A minibinder against a putative Helicobacter protein

A valine in a loop marked this site on a putative Helicobacter protein. With the isoleucine and leucine after it, it formed a hydrophobic stretch between a largely polar strand and a helix bearing charged residues.

The target sequence was: MRFALGLAVLLALAGCENKQEKPKESAPPVWHFLDQNHQELQLKGTGESLEILAKASMPALIMILDLSPKNTAYIPLFNHLQAQFKEVHFLALLNKAYTQEQIDNYAKTHKPHFALFNPMDQSPFAVAFKNRAWSLPYFLLYDKQGHLVQTYRGVILEEMLAKDLQDLIETERK

The starting minibinder, of 68 residues, was: DEDEEGLTGEERKLLRVMKRAKKTLKKLKKKYGGKGFEKMKSNITDNLKKTYGEKNLKKYLDWLKRNS

The predicted pose of the binder on its target:
């Protein structure tokens, strides 16, 4: 009998451990930031949906910036908008980790009336926005439910942001 | 301003924003040169379209050309 081919190649697919693409990303990561006063900010979500932990449910305008001179004009812009729109969370997020001394020196010079949130995680939250191309400053506007309403890249006038903020606030009051 | 006569409040705000945008681009072109200018022009144009809509932007740009 010469038909014993021994072809029982039992590829025990002991599970498709899909390790490379990690398809079971079932919960958005939580991102931790620390401001110049050692106050923590925790954000949960992605670029499409955002939750600001331990904060009242309000619209949020996020400004992502670096500490380069090209962004300094946006410090007074953000100061003015924050003073005008008390019903909005204004969050300034640094695009990467800076030393406390760098942040303190920047704040001493440019006088932000808001927190500069330094990322605490090793991976910048840019990964959480799924390889989005960044042209700083970068703005993200979220509604009261945490849904992304609009993004803005690079050069913007204060009046454009103010119009969109006003429209959003009026829509949510109805 | 005579260009603003007969416009609604929203239309006047758009016209003023457009005038400021052109002035800002002129300053940026002087500061950064042609390659940087084209990127900044594209960025501010995209942001204006997001805020005011492409139809409204085109309407006022066409109107501005006719009244210049």

Every structure and effect on binding described here was computed, not measured.

The first design, Leu28→Ile in the binder's first helix, was expected to reduce affinity. Neither it nor the start could be placed reliably on the target, so contacts offered no explanation.

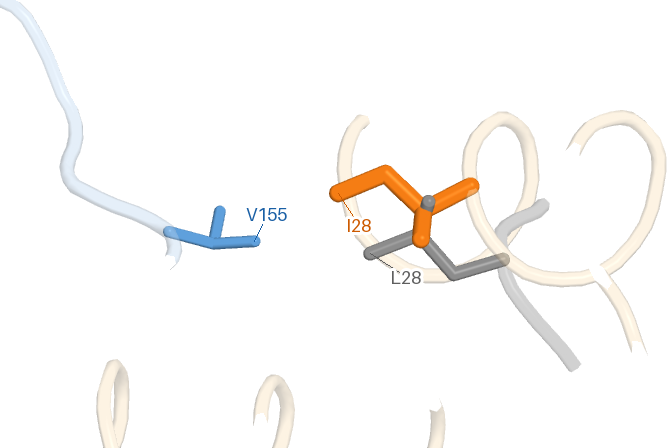
Leu28→Ile near target Val155, with the old side chain gray, the new one orange and the target blue. In every panel, a dashed line is a polar contact in that particular model; only those that persist from model to model count as bonds in the text.

Ile44→Val, in the second helix, was also predicted to reduce affinity. The side chain lost a carbon, but without a dependable model any loss of packing remained conjecture.

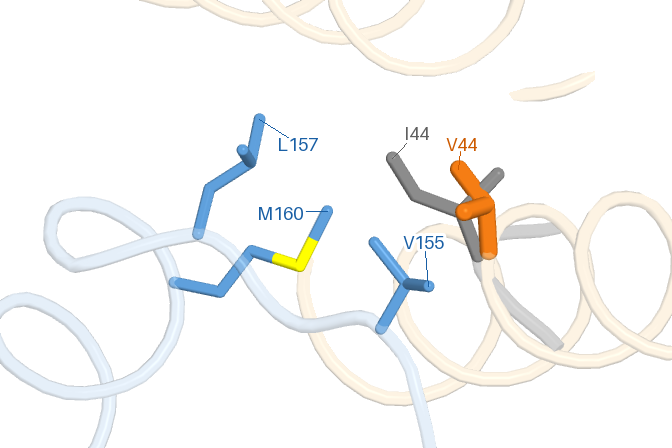
Ile44→Val with target Val155, Leu157 and Met160.

With Lys50→Ser, further along that helix, predicted affinity fell. A long cationic side chain became a short neutral one, and the binder's placement stayed uncertain.

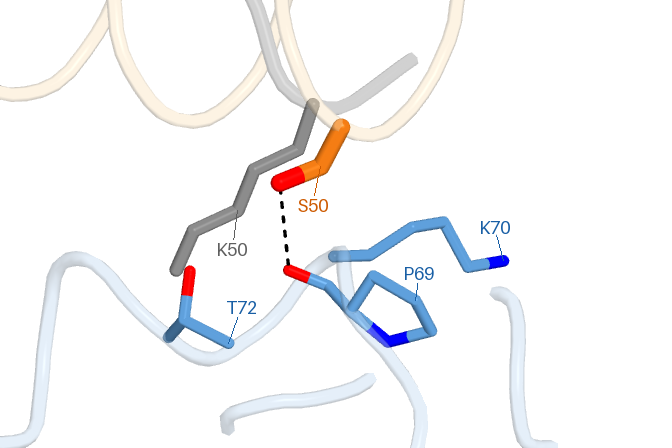
Lys50→Ser near target Pro69, Lys70 and Thr72, with the old binder superimposed on the new pose.

Asn43→Glu, also in the second helix, was expected to enhance affinity greatly and became the running best. The binder now took a defined position, with Glu43 resting against target Gly154 and hydrogen bonding to Ser135 and the backbone of Val155. Glutamate's extra reach and strongly accepting carboxylate probably helped anchor the helix to these loops.

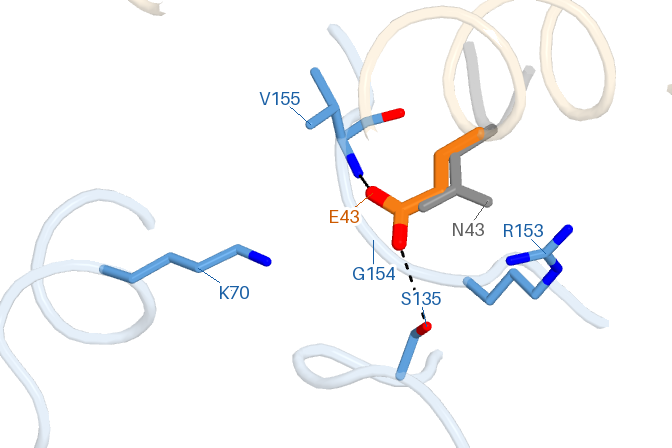
Asn43→Glu with target Ser135, Gly154 and Val155.

Pairing Val17→Phe with Glu43→Gln was predicted to reduce affinity sharply, and the defined position was lost. In the first helix, Val17 had lain against target Glu159. Glutamine kept glutamate's length without its charge, suggesting that charge mattered, although the bulky phenylalanine could also have been responsible.

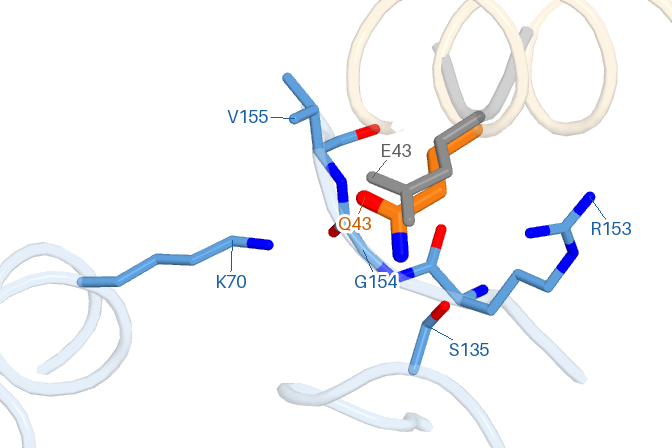
Glu43→Gln, overlaid on the earlier pose, with target Lys70, Ser135 and Val155.

Tyr52→Arg, in the second helix, was expected to reduce affinity greatly. Tyrosine had leaned on target Lys163, whereas arginine left no reliable arrangement. An uncharged ring plausibly suited the lysine's hydrocarbon stem better than a charged group did.

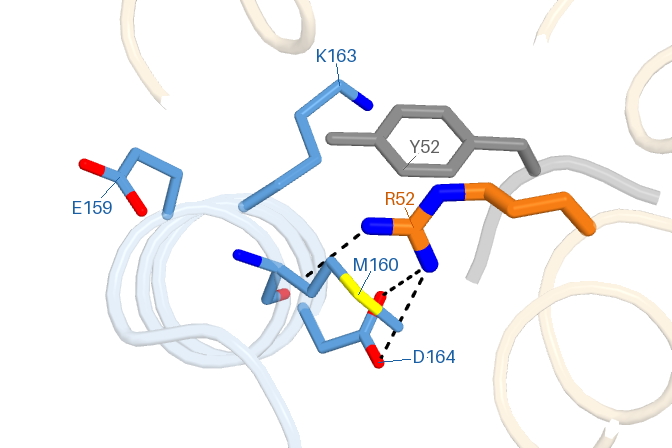
Tyr52→Arg with target Met160 and Lys163.

Together, Ile44→Leu and Thr51→Lys enhanced predicted affinity, and both were carried forward. Leu44 covered target Val155 and Leu157, as isoleucine had. Lys51 still met target Met160 and Lys163, reached Tyr152, and replaced threonine's hydrogen bond to Asp164 with a salt bridge. Elsewhere, target Lys70 gained a salt bridge from binder Glu43 and packing from Met40, while some other packing lapsed. Neither change could be credited alone.

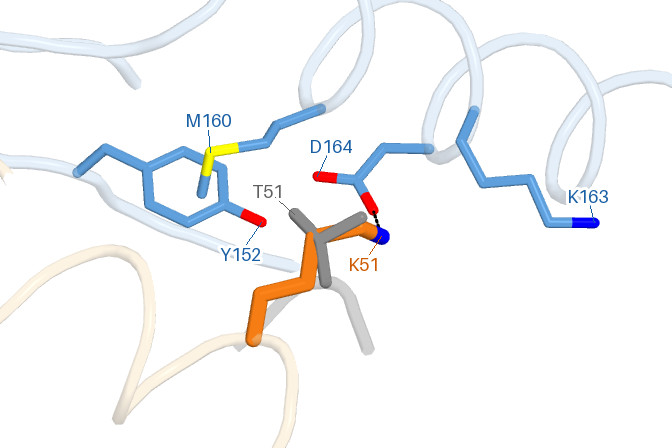
Thr51→Lys with target Tyr152, Met160, Lys163 and Asp164.

A design combining Glu43→Lys, Asn47→Glu and Lys50→Glu was expected to reduce affinity severely and had no settled position. Lys43 would have faced a like charge in target Lys70. The other changes jeopardized hydrogen bonds to the target's backbone, from binder Asn47 to Arg153 and Val155, and from binder Lys50 to Thr151.

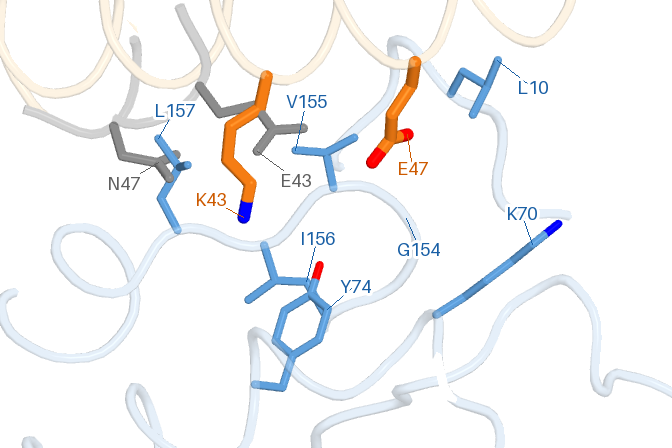
Glu43→Lys and Asn47→Glu with target Lys70, Gly154 and Val155.

Arg20→Leu, Thr24→Asp, Tyr32→Ile and Asn47→Trp together brought a large predicted reduction in affinity, leaving the interface undefined. Leucine could not reproduce Arg20's salt bridge to target Glu159, and aspartate put charge where Thr24 had met target Leu157. Tryptophan was probably too bulky to replace Asn47, while Tyr32, in the binder's loop, had only grazed the target.

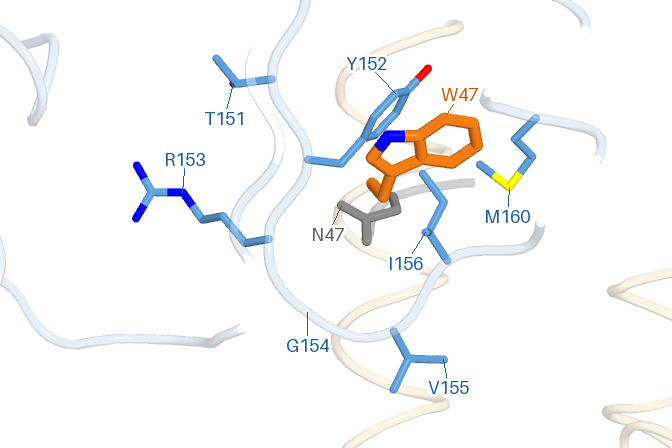
Asn47→Trp, overlaid on the earlier pose, with target Tyr152, Arg153 and Val155.

Met40→Arg, Asn47→Ser and Lys51→Glu were likewise expected to reduce affinity greatly. No trustworthy complex emerged, but the old contacts suggested two repulsions: arginine beside target Lys70, and glutamate beside target Asp164. Serine may also have been too short to reach the target's backbone.

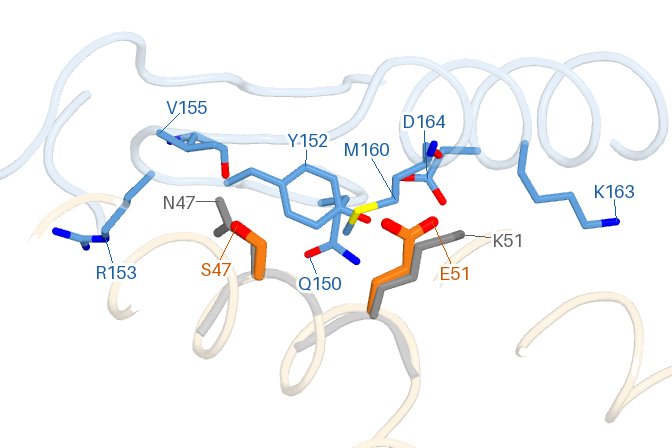
Lys51→Glu and Asn47→Ser, overlaid on the earlier pose, with target Arg153, Val155 and Asp164.

With Arg20→Ile, Ala21→Leu, Lys51→Val and Tyr52→Asp, predicted affinity dropped steeply. Ile20 and Val51 preserved packing but forfeited the salt bridges to target Glu159 and Asp164, and binder Glu43 lost its own to Lys70. Leu21 found no lasting partner, and Asp52 gave up tyrosine's contact with target Met160. The remaining packing apparently could not compensate.

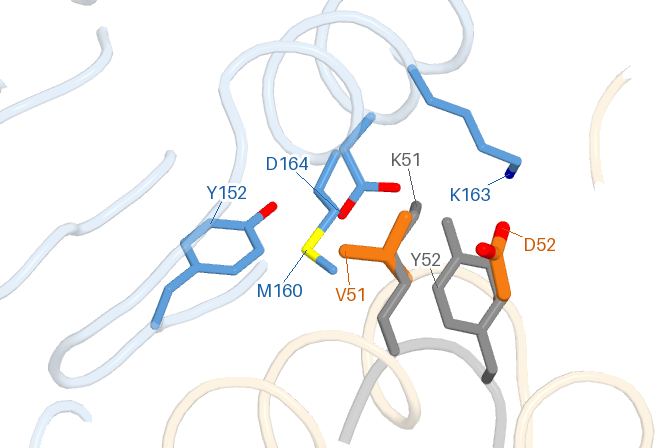
Lys51→Val and Tyr52→Asp with target Met160, Lys163 and Asp164.

Tyr32→Glu with Glu43→Leu was expected to reduce affinity greatly. Glu32 made no persistent contact. Leu43 lay against target Arg153 and Gly154 but could form none of glutamate's polar links to Lys70, Ser135 and Val155, which seemed the likelier cost.

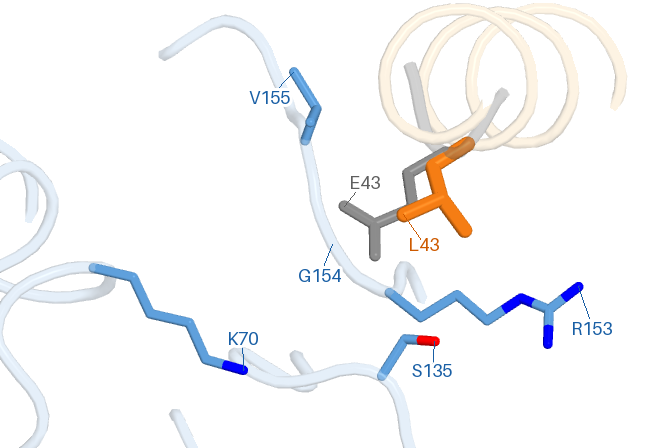
Glu43→Leu with target Lys70, Ser135, Arg153 and Gly154.

For Glu43→Arg, Leu44→Ile and Leu48→Met, the prediction was much reduced affinity, with no dependable placement. The leucines had covered target Val155, Leu157 and Met160. Their replacements stayed hydrophobic, so suspicion fell chiefly on the charge reversal beside target Lys70.

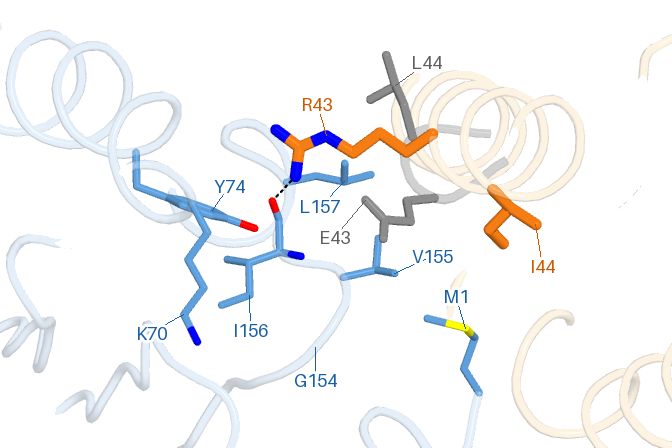
Glu43→Arg and Leu44→Ile with target Lys70, Val155 and Leu157.

Val17→Ile, Lys22→Arg and Leu48→Phe were expected to enhance affinity and gave the new running best. Ile17 settled against target Glu159, which valine had only brushed, Phe48 took over leucine's contact with target Met160, and Arg22 had no steady partner. Binder Tyr32 also gained a hydrogen bond to the backbone of target Lys70. Fuller packing may have helped, though no change was isolated.

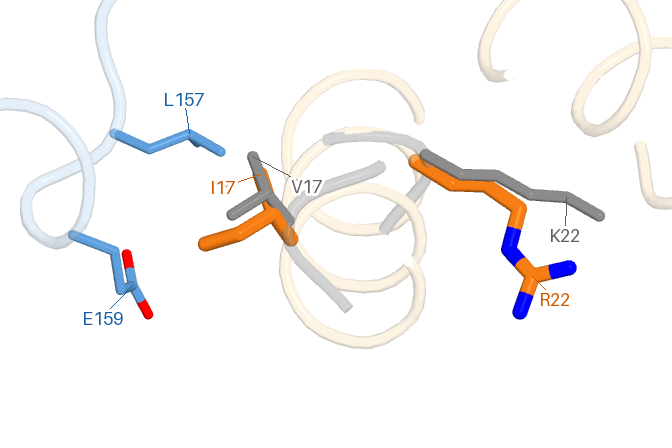
Val17→Ile and Lys22→Arg with target Leu157 and Glu159.

The combination of Ile17→Val, Thr24→Leu, Gly36→Glu and Lys51→Thr enhanced predicted affinity and became the running best. Leu24 spanned target Val155 and Leu157, where threonine had met only the latter, and binder Leu44 shifted from Leu157 to Ile156 and Met160. Glu36 made no lasting contact but may have steadied the second helix. Val17 touched the target only lightly, and Thr51 returned to a hydrogen bond with target Asp164, so that salt bridge was dispensable here.

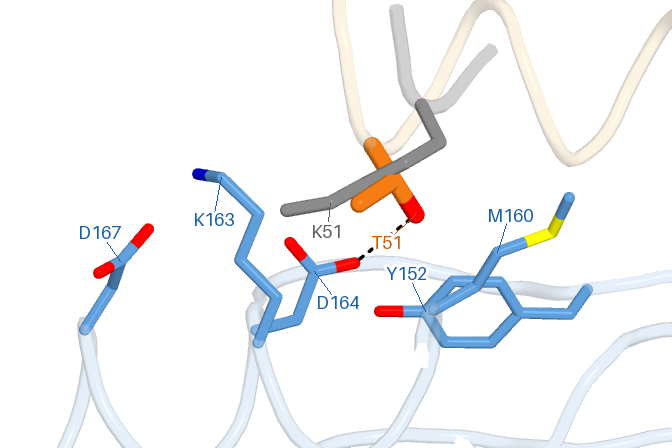
Lys51→Thr with target Met160, Lys163 and Asp164.

On its own, Asn47→Gln was expected to reduce affinity. Glutamine retained the packing against target Tyr152 and Ile156 and the hydrogen bond to the backbone of Arg153, but lost the one to Val155. One extra methylene apparently moved the amide out of register.

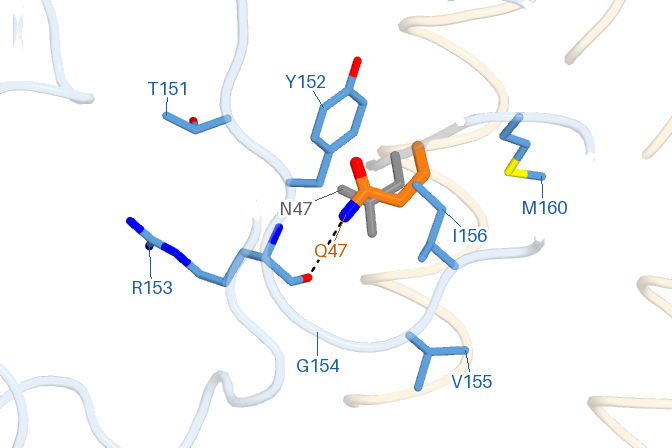
Asn47→Gln with target Tyr152, Arg153, Val155 and Ile156.

Met40→Leu, Asn47→Ile and Tyr52→Asp were predicted to reduce affinity greatly, and the binder could no longer be positioned with confidence. Isoleucine lacked the amide that had bonded to the target's backbone. Packing by Met40 on target Lys70 and Val155, and by Tyr52 on target Lys163, may also have suffered.

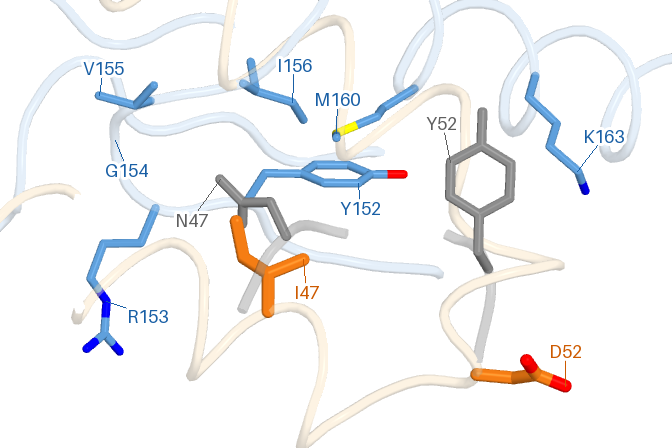
Asn47→Ile and Tyr52→Asp, overlaid on the earlier pose, with target Arg153, Val155 and Lys163.

With Ala21→Trp, Leu24→Trp, Leu44→Ile and Asn47→Leu, a large reduction in affinity was expected, and no clear interface emerged. Leucine removed Asn47's hydrogen-bonding amide, two tryptophans may have crowded target Leu157, and isoleucine may have fitted differently over target Val155 and Met160.

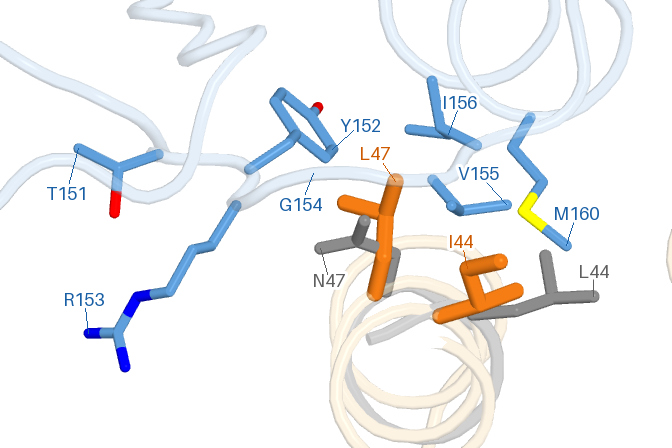
Asn47→Leu and Leu44→Ile, overlaid on the earlier pose, with target Arg153, Val155 and Met160.

The best design overall carried Lys22→Arg, Thr24→Leu, Gly36→Glu, Asn43→Glu, Ile44→Leu and Leu48→Phe. It had a confidently modelled interface and far higher predicted affinity than the start.

Its sequence was: DEDEEGLTGEERKLLRVMKRARKLLKKLKKKYGGKEFEKMKSELTDNFKKTYGEKNLKKYLDWLKRNS

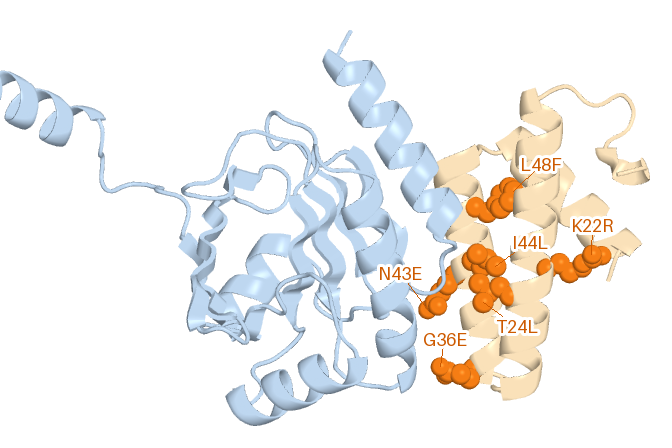
The final complex, with the target pale blue, the binder pale orange and side chains differing from the start as orange spheres.

The predictions favored two polar anchors on the binder's second helix: glutamate at 43, bonding to target Ser135 and the Val155 backbone, and asparagine at 47, bridging the backbone of target Arg153 and Val155. Around them they favored hydrophobic side chains, with binder Leu24, Leu28, Met40, Leu44 and Phe48 covering the target's patch from Val155 to Met160, though much of that evidence came from combined changes. At the rim, they favored binder Arg20 opposite target Glu159, Lys50 at the backbone of target Thr151, Tyr52 against target Lys163, and threonine or lysine at 51 to engage target Asp164. They argued against removing or reversing the charge at 43, lengthening or discarding the amide at 47, shortening the side chains at 44 and 50, and placing a charge at 52.